The target is small ribosomal subunit protein uS15c from Mamiellales.

Target sequence: MTRPNLDDESIQMFKTGPNDTGSSSLQIALLTKRIESLTEHLLVNKKDYACQRGLRILLGQRSRLMKYLMKKDRAEYERVMDGLNLRIKSA

Starting antibody Fv, with each chain numbered sequentially: VH: EVKLQESGPGLVAPSQSLSITCTVSGFSLTDYDVNWVRQPPGKGLEWLGMISGGGTTVYNSALKSRLSISKDNSKSQVFLKMNSLQTDDTARYYCARDSDGEDFNAIVYWGQGTSVTVSS VL: DIELTQSPASLAVSLGQRATISCRASKSVKSGGLDLLFWYQQKPGQPPKLLIYLALLLASGVPDRFWGSGSGTDFTLNIHPVEEEDAATYYCQHGDSDQGTFGAGTKLEIK

Structure prediction before any mutation:
Amino acid sequence: MTRPNLDDESIQMFKTGPNDTGSSSLQIALLTKRIESLTEHLLVNKKDYACQRGLRILLGQRSRLMKYLMKKDRAEYERVMDGLNLRIKSA
Amino acid sequence: EVKLQESGPGLVAPSQSLSITCTVSGFSLTDYDVNWVRQPPGKGLEWLGMISGGGTTVYNSALKSRLSISKDNSKSQVFLKMNSLQTDDTARYYCARDSDGEDFNAIVYWGQGTSVTVSS
Amino acid sequence: DIELTQSPASLAVSLGQRATISCRASKSVKSGGLDLLFWYQQKPGQPPKLLIYLALLLASGVPDRFWGSGSGTDFTLNIHPVEEEDAATYYCQHGDSDQGTFGAGTKLEIK
């Protein structure tokens, strides 16, 4: 079991170019960082339903980007999932 | 509206094979995983296997030698076949779809199930 | 393969009291920081209904008197206050990799 470290420096590996601020790969990495933060919060604050709703939104956003990337560029999808230690979904 | 509906033989003799068809609507089989789950009368749920959007199959290891899952994307149908039936294969058989999100094998949309009795 | 052990096999709870149902995994169900554990309610003659996903998150339309707790290997489903409509069998489920596994179930009865 491994948790990725997504500090600001680690996010750079997911940019598709030096000026990338919005690619699917980068957005998946940023969403993953936010998801990890909210999950840690919920372990202590189990009935924080506003946070639960926020987490559900982030999970949905990331899922849509993952599906898009998987269809558009399977190799890049696999690179991003591996770098974030996330499960690679079968084709 | 997402729907799944199972259609099966009802009564099957021991040693014979089971074929069940799951007909889906409201979504594309190329985009979602479909699971098969059974439940013997008065007992718990047993996951049988799944077929992914891309056609990859995974089976319950205890039943793998007897199971086959396939699909026809154009007909919106998923098929379960199970060989060498015995009386303890008597159960309600469900097909079910995963969630829209990252809920990894969370099973949200269930058919009503079809009852299969294995008896002479 | 991960085994899920639910306890108790059955329990009876008075209206308004708290019910606690346990699910223990033989190995951690955590993947990418998320516990891949789900709770379902099943009433006789009906397919299962998702209650809690990812161990903690309340499914749509489920009242907040239901909540999940736990992480890693030890999980609980809690109901407080228990109402008559909560009489059902409850299942935990683990969805890791390409495999689903259900616990044996816990039958909740109202005294």

All structures and binding outcomes here are computed predictions, not measurements.

## Variant 1

Q: Heavy-chain Y32 grazes target K67, and heavy-chain F104 rests against target R87. What does Y32S+F104E do?

A: Predicted binding is about the same, so the starting design remains the parent sequence. S32 makes no lasting contact and E104 only brushes target L59, suggesting that neither aromatic ring is essential.

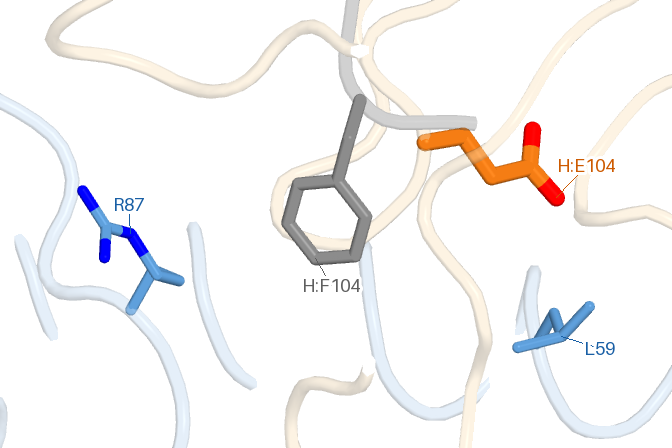
Heavy-chain F104E near target L59 and R87, with the old side chain gray, the new one orange and target residues blue. Throughout, dashed lines are the polar contacts of just the one model drawn; the text follows the consensus of the predictions, so the two can differ.

## Variant 2

Q: Light-chain G32, in CDR-L1, lightly touches target E36, N85 and L86. How does G32E fare?

A: It is expected to be a weaker binder. E32 lies against target N85 and L86 and hydrogen-bonds to the R87 backbone, but the heavy chain loses contacts with target M66, K89 and A91. Accommodating the glutamate may shift the binder.

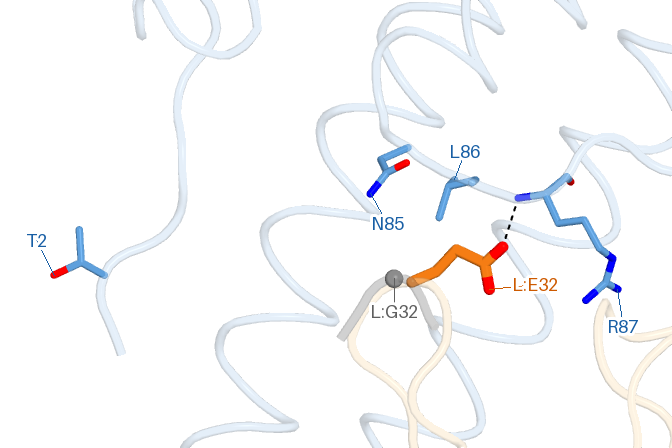
Light-chain G32E beside target N85, L86 and R87.

## Variant 3

Q: In CDR-L2, light-chain L56 packs against target L42, and its backbone hydrogen-bonds to target Q52. What follows from L56Q?

A: A weaker binder is expected. Q56 makes only glancing contacts, and the light-chain framework loses its packing with target K46 and K47. A polar amide probably suits this hydrophobic patch poorly.

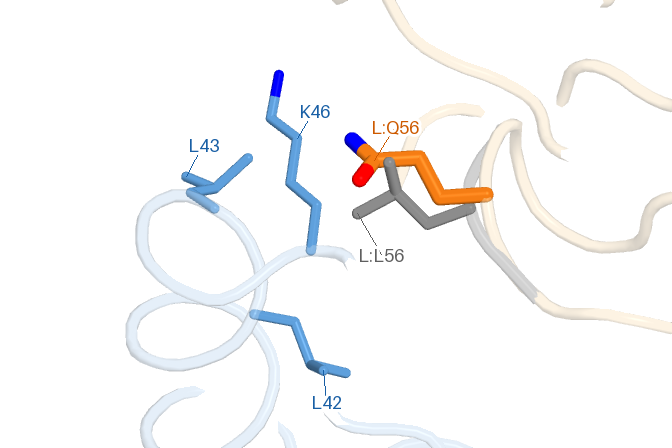
Light-chain L56Q with target L42, L43 and K46.

## Variant 4

Q: Heavy-chain G101, in CDR-H3, skims target S63, while light-chain L34 leans on target T39. What about heavy-chain G101S + light-chain L34V?

A: This variant is expected to be a stronger binder and becomes the parent sequence. Both new residues touch the target only lightly, but heavy-chain E102 and D103 gain contacts along target S63, M66 and K67. CDR-H3 may sit better, though neither substitution can be credited alone.

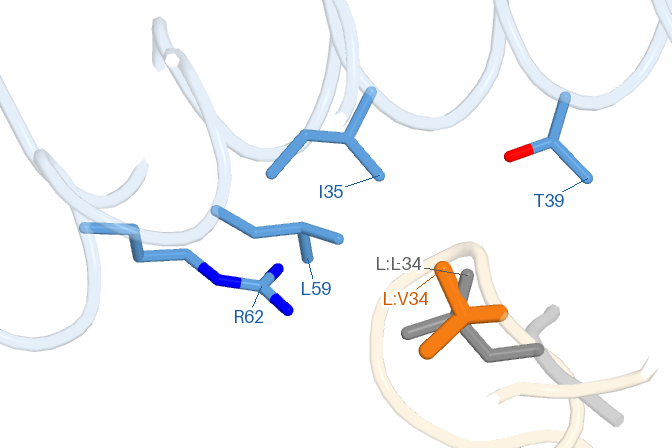
Light-chain L34V among target I35, T39, L59 and R62.

## Variant 5

Q: Heavy-chain S99 brushes target K89, and light-chain V34 brushes target I35, T39 and L59. What happens with heavy-chain S99Y + light-chain V34W?

A: The variant is expected to be a far weaker binder. No reliable binding arrangement emerges; one or both large rings may lack room.

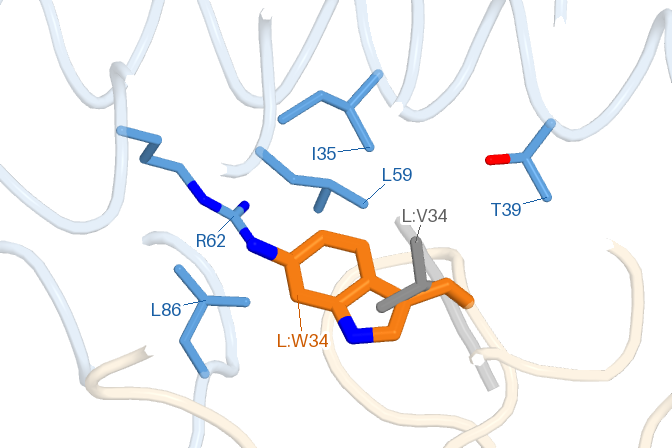
Light-chain V34W with target I35, T39 and L59.

## Variant 6

Q: Heavy-chain D98 forms a salt bridge with target K89, and the light-chain G32 backbone now hydrogen-bonds to target R62 and N85. How does heavy-chain D98K + light-chain G32M compare?

A: Expected binding is essentially unchanged, and the parent sequence stays. K98 loses the salt bridge, as does heavy-chain D33, while M32 nestles against target R62, M66, M81 and L86. The added hydrophobic packing may offset the lost charge pairs.

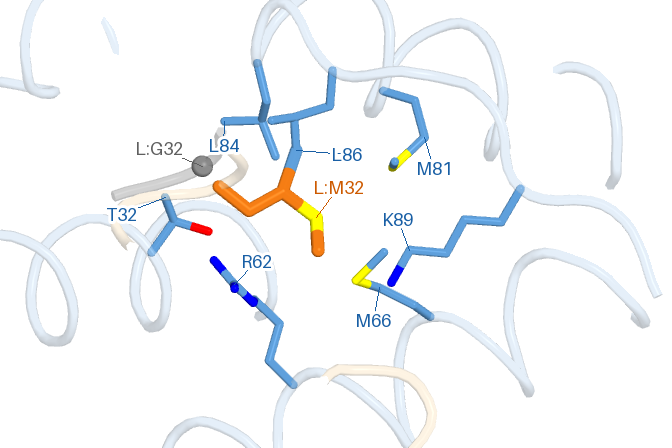
Light-chain G32M among target R62, M66, M81 and L86.

## Variant 7

Q: Light-chain L56 now sits against target L43, with its backbone bonded to target Q52. What does L56Q do in this background?

A: Again, a weaker binder is expected. Q56 keeps the backbone bond and packs against target L42 instead, while heavy-chain D100 loses a salt bridge to target K67. The leucine side chain itself appears to matter.

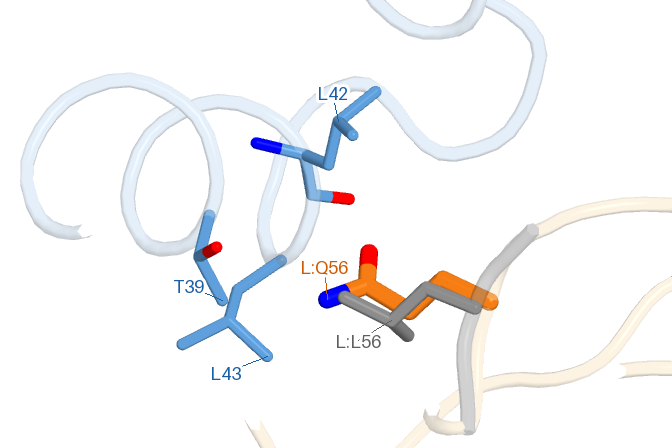
Light-chain L56Q near target T39, L42 and L43.

## Variant 8

Q: Light-chain L57 lies against target Q52 and L55. What is the effect of L57F?

A: It is expected to be a much weaker binder. F57 also reaches target R56 and L59, but light-chain L54 loses its packing and light-chain L56 its backbone bond to target Q52. The ring probably pushes its CDR-L2 neighbours away from the helix.

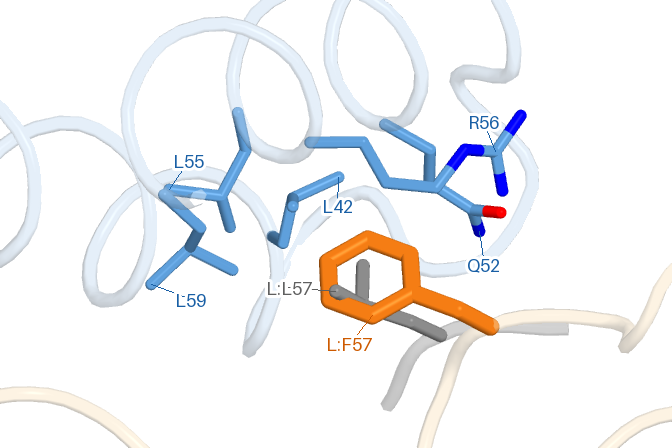
Light-chain L57F against target Q52, L55, R56 and L59.

## Variant 9

Q: Light-chain G32 bonds through its backbone to target R62 and N85, and light-chain L56 contacts target L43 and Q52. How does G32N+L56S fare?

A: A far weaker binder is expected. The complex cannot be placed with confidence. Losing leucine at 56 fits the earlier results, though N32 may also contribute.

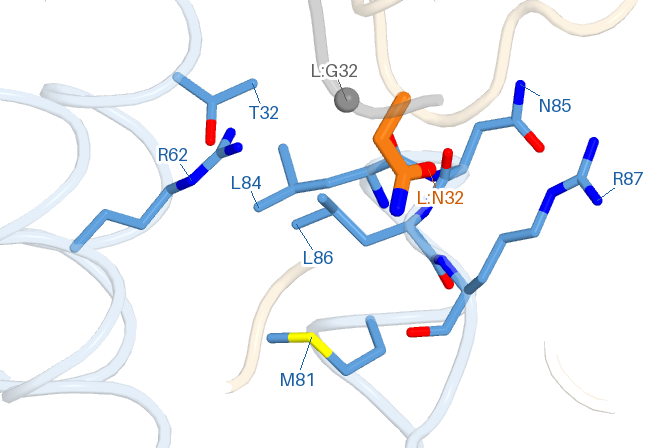
Light-chain G32N, overlaid on the parent's pose, near target R62, N85 and L86.

## Variant 10

Q: Heavy-chain G54 grazes target A91, and heavy-chain S101 grazes target S63 and K89. Light-chain S31 hydrogen-bonds to the target R87 backbone, and light-chain L57 contacts target Q52 and L55. What comes of heavy-chain G54D+S101D with light-chain S31W+L57F?

A: This combination is expected to be a much weaker binder, with no dependable model of the complex. L57F is damaging alone and may be enough to explain it.

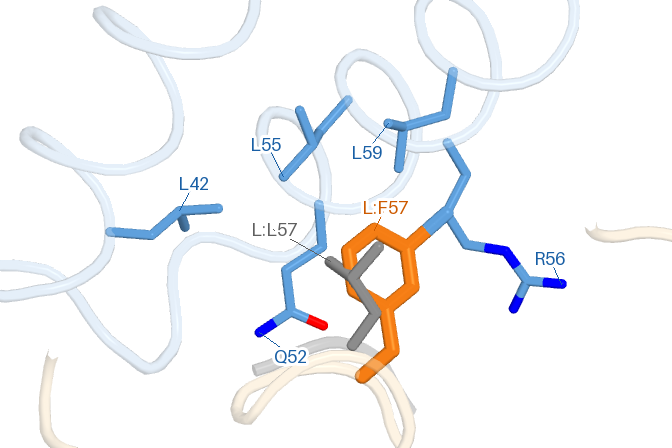
Light-chain L57F with target Q52, L55, R56 and L59.

## Variant 11

Q: Heavy-chain D33 pairs with target K89, and heavy-chain S52 bonds to the target A91 backbone. Light-chain G33 makes a backbone bond to target T39, as light-chain L58 does to target Q52 and R56. What about heavy-chain D33L+S52D with light-chain G33A+L58P?

A: The prediction is a far weaker binder. D52 bonds to target S90 and A33 meets target E36, but the K89 salt bridge and the backbone bonds to T39 and Q52 disappear. Proline has no backbone NH to donate, which may account for part of the loss.

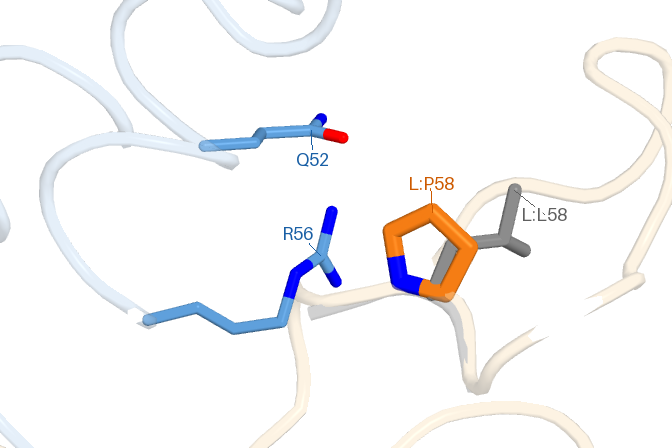
Light-chain L58P beside target Q52 and R56.

## Variant 12

Q: The light-chain L58 backbone hydrogen-bonds to target Q52 and R56. What does L58T do?

A: It is expected to be a stronger binder and is carried forward. T58 keeps both bonds, and light-chain S31 gains packing with target R87. The local contacts do not explain the improvement.

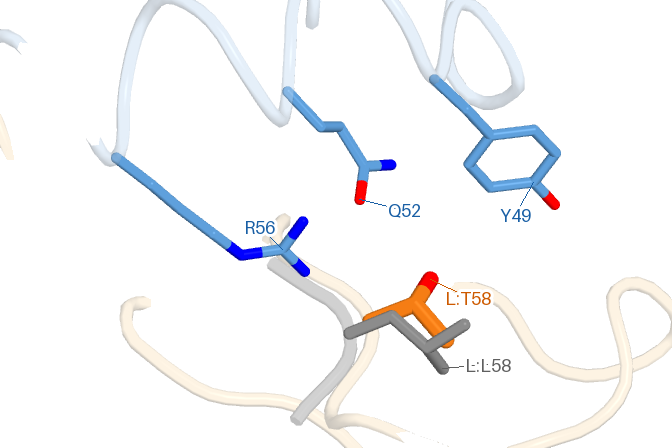
Light-chain L58T near target Y49, Q52 and R56.

## Variant 13

Q: Heavy-chain F104 now has no lasting target contact, while light-chain S31 rests on target R87 and bonds to its backbone. How does heavy-chain F104L + light-chain S31L compare?

A: A much weaker binder is expected. L104 skims target L59. L31 contacts target N85 and R87 without the hydrogen bond, and light-chain G32 loses its bond to target R62. The serine hydroxyl may help position CDR-L1.

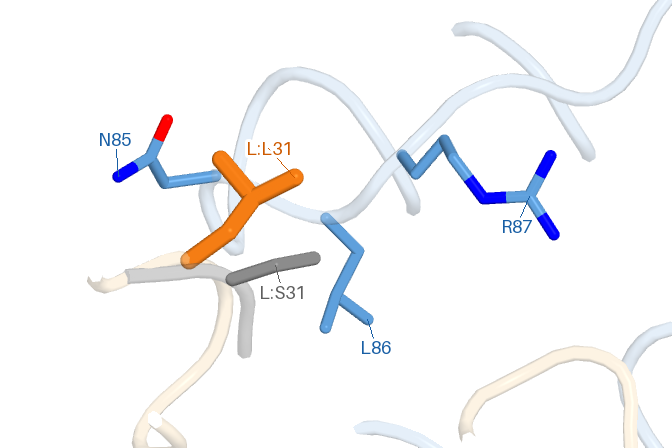
Light-chain S31L with target N85, L86 and R87.

## Variant 14

Q: Light-chain S31 and D96 both hold target R87, by a hydrogen bond and a salt bridge respectively. What follows from S31I+D96E?

A: The pair is expected to make a far weaker binder. I31 packs against target L86, and E96 hardly reaches R87 despite keeping its charge. Losing both holds on R87 is the likely cause.

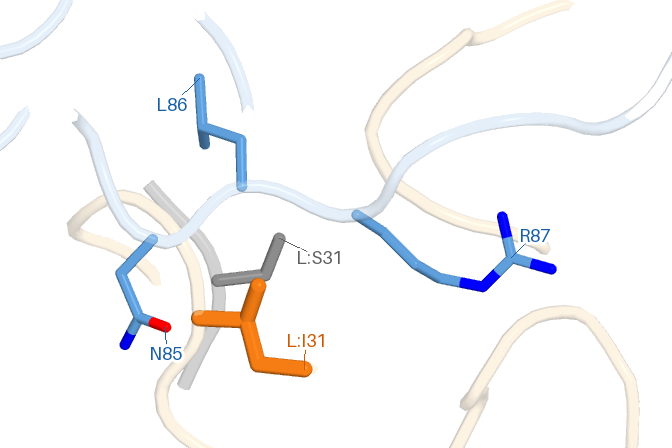
Light-chain S31I with target N85, L86 and R87.

## Variant 15

Q: Heavy-chain D100 grazes target S63. In the light chain, T58 bonds to target Q52 and R56, D96 pairs with target R87, and G100 makes no lasting contact. What about heavy-chain D100K with light-chain T58L+D96Q+G100I?

A: A stronger binder is expected, and it becomes the parent sequence. K100 and Q96 make backbone hydrogen bonds to target K67 and R87, respectively. The restored L58 keeps its bonds and adds packing with target Y49, while I100 stays out of contact. Any of these substitutions may contribute, and L58 need not beat threonine on its own.

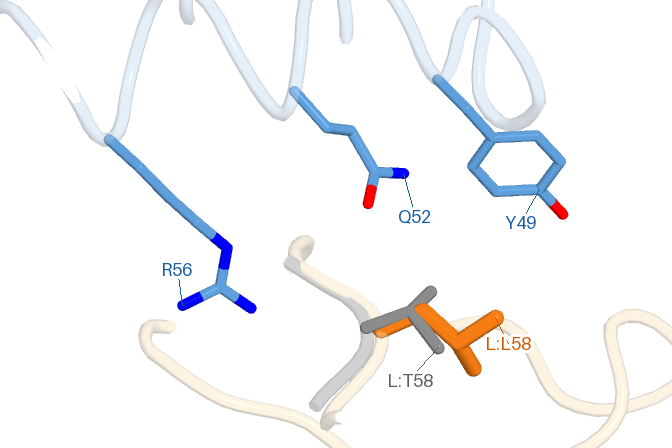
Light-chain T58L near target Y49, Q52 and R56.

## Variant 16

Q: Heavy-chain E102 lightly touches target L59, G60 and S63, and light-chain Q96 makes a backbone bond to target R87. How does heavy-chain E102I + light-chain Q96E fare?

A: It is expected to be a weaker binder. I102 packs broadly, including against target M66, K67 and M70, but E96 loses its bond and the light chain loosens at target R56 and L59. The heavy-chain gains may come at the light chain's expense.

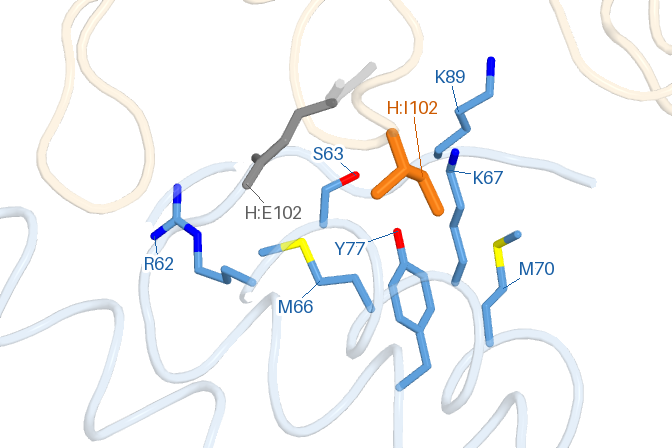
Heavy-chain E102I among target S63, M66, K67, M70 and K89.

## Variant 17

Q: Light-chain S31 bonds to the target R87 backbone, and light-chain L36 brushes the same residue. What does S31D+L36V do?

A: The expectation is a weaker binder. D31 keeps the bond, but V36 loses contact, light-chain G32 releases target N85, and heavy-chain D33 releases target K89. The fit along this target loop may be disturbed.

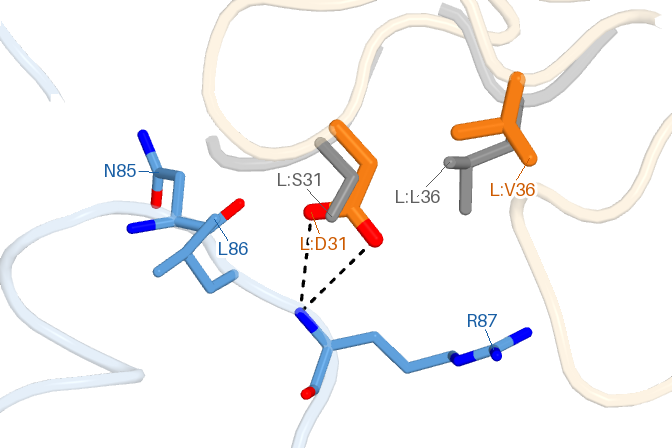
Light-chain S31D+L36V near target N85, L86 and R87.

## Variant 18

Q: Light-chain S31 bonds to the target R87 backbone, and light-chain L54 skims target L59. What happens with S31D+L54A?

A: This variant is expected to be a far weaker binder. D31 again keeps its bond while those to target N85 and K89 are lost, and A54 falls out of contact. The steeper drop than with S31D+L36V suggests that L54 matters more than its light contact implies.

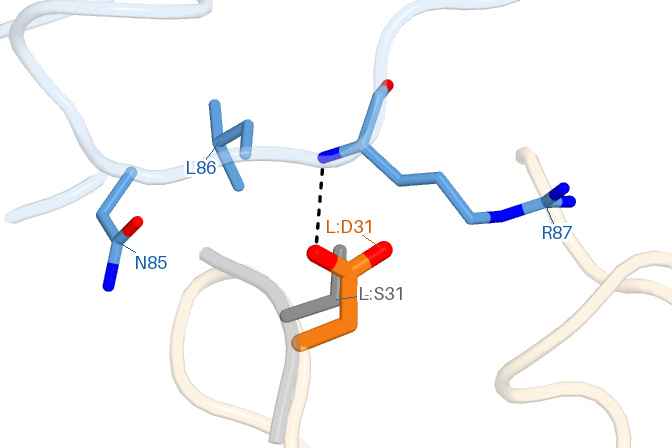
Light-chain S31D with target N85, L86 and R87.

## The final design

Variant 15 is the best overall and is expected to be a far stronger binder than the start. It carries heavy-chain D100K+G101S and light-chain L34V+D96Q+G100I.

Final sequence: VH: EVKLQESGPGLVAPSQSLSITCTVSGFSLTDYDVNWVRQPPGKGLEWLGMISGGGTTVYNSALKSRLSISKDNSKSQVFLKMNSLQTDDTARYYCARDSKSEDFNAIVYWGQGTSVTVSS VL: DIELTQSPASLAVSLGQRATISCRASKSVKSGGVDLLFWYQQKPGQPPKLLIYLALLLASGVPDRFWGSGSGTDFTLNIHPVEEEDAATYYCQHGQSDQITFGAGTKLEIK

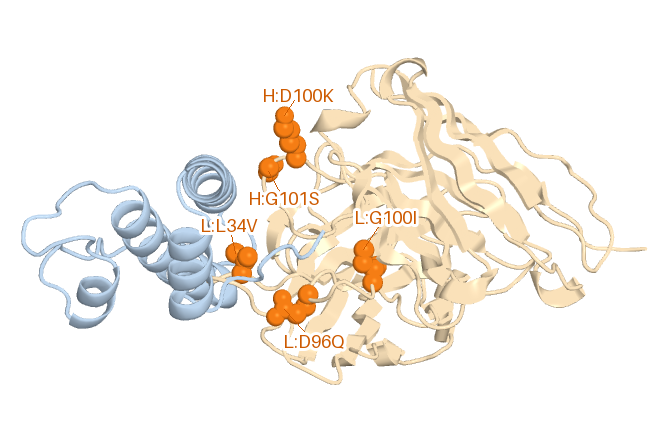
The final complex, with the target pale blue, the binder pale orange and side chains that differ from the start as orange spheres.

## What this target wants

The predictions favor an interface carried largely by the light chain. In CDR-L2, they favor leucine at 56 against target L43 and at 57 against target Q52, L55 and R56. Light-chain 58 can be leucine or threonine, with its backbone bonding to target Q52 and R56.

In CDR-L1, they favor small residues: S31 bonds to the target R87 backbone, G32 and G33 make backbone bonds to target R62, N85 and T39, and V34 meets target L59. Methionine at light-chain 32 is tolerated in one combination.

Target R87 and K89 are held by polar and acidic partners: light-chain Q96 and D98 for R87, and heavy-chain D33 and D103 for K89. Heavy-chain K100 and S101 add backbone bonds to target K67 and S63.

In the light chain, the predictions disfavor glutamate at 32, glutamine at 56 and phenylalanine at 57. With less certainty, since these appear only in combinations, they also disfavor replacing S31 or L54, and placing tryptophan at 34, proline at 58 or glutamate at 96. Extra packing is not favored when it costs the surrounding backbone hydrogen bonds.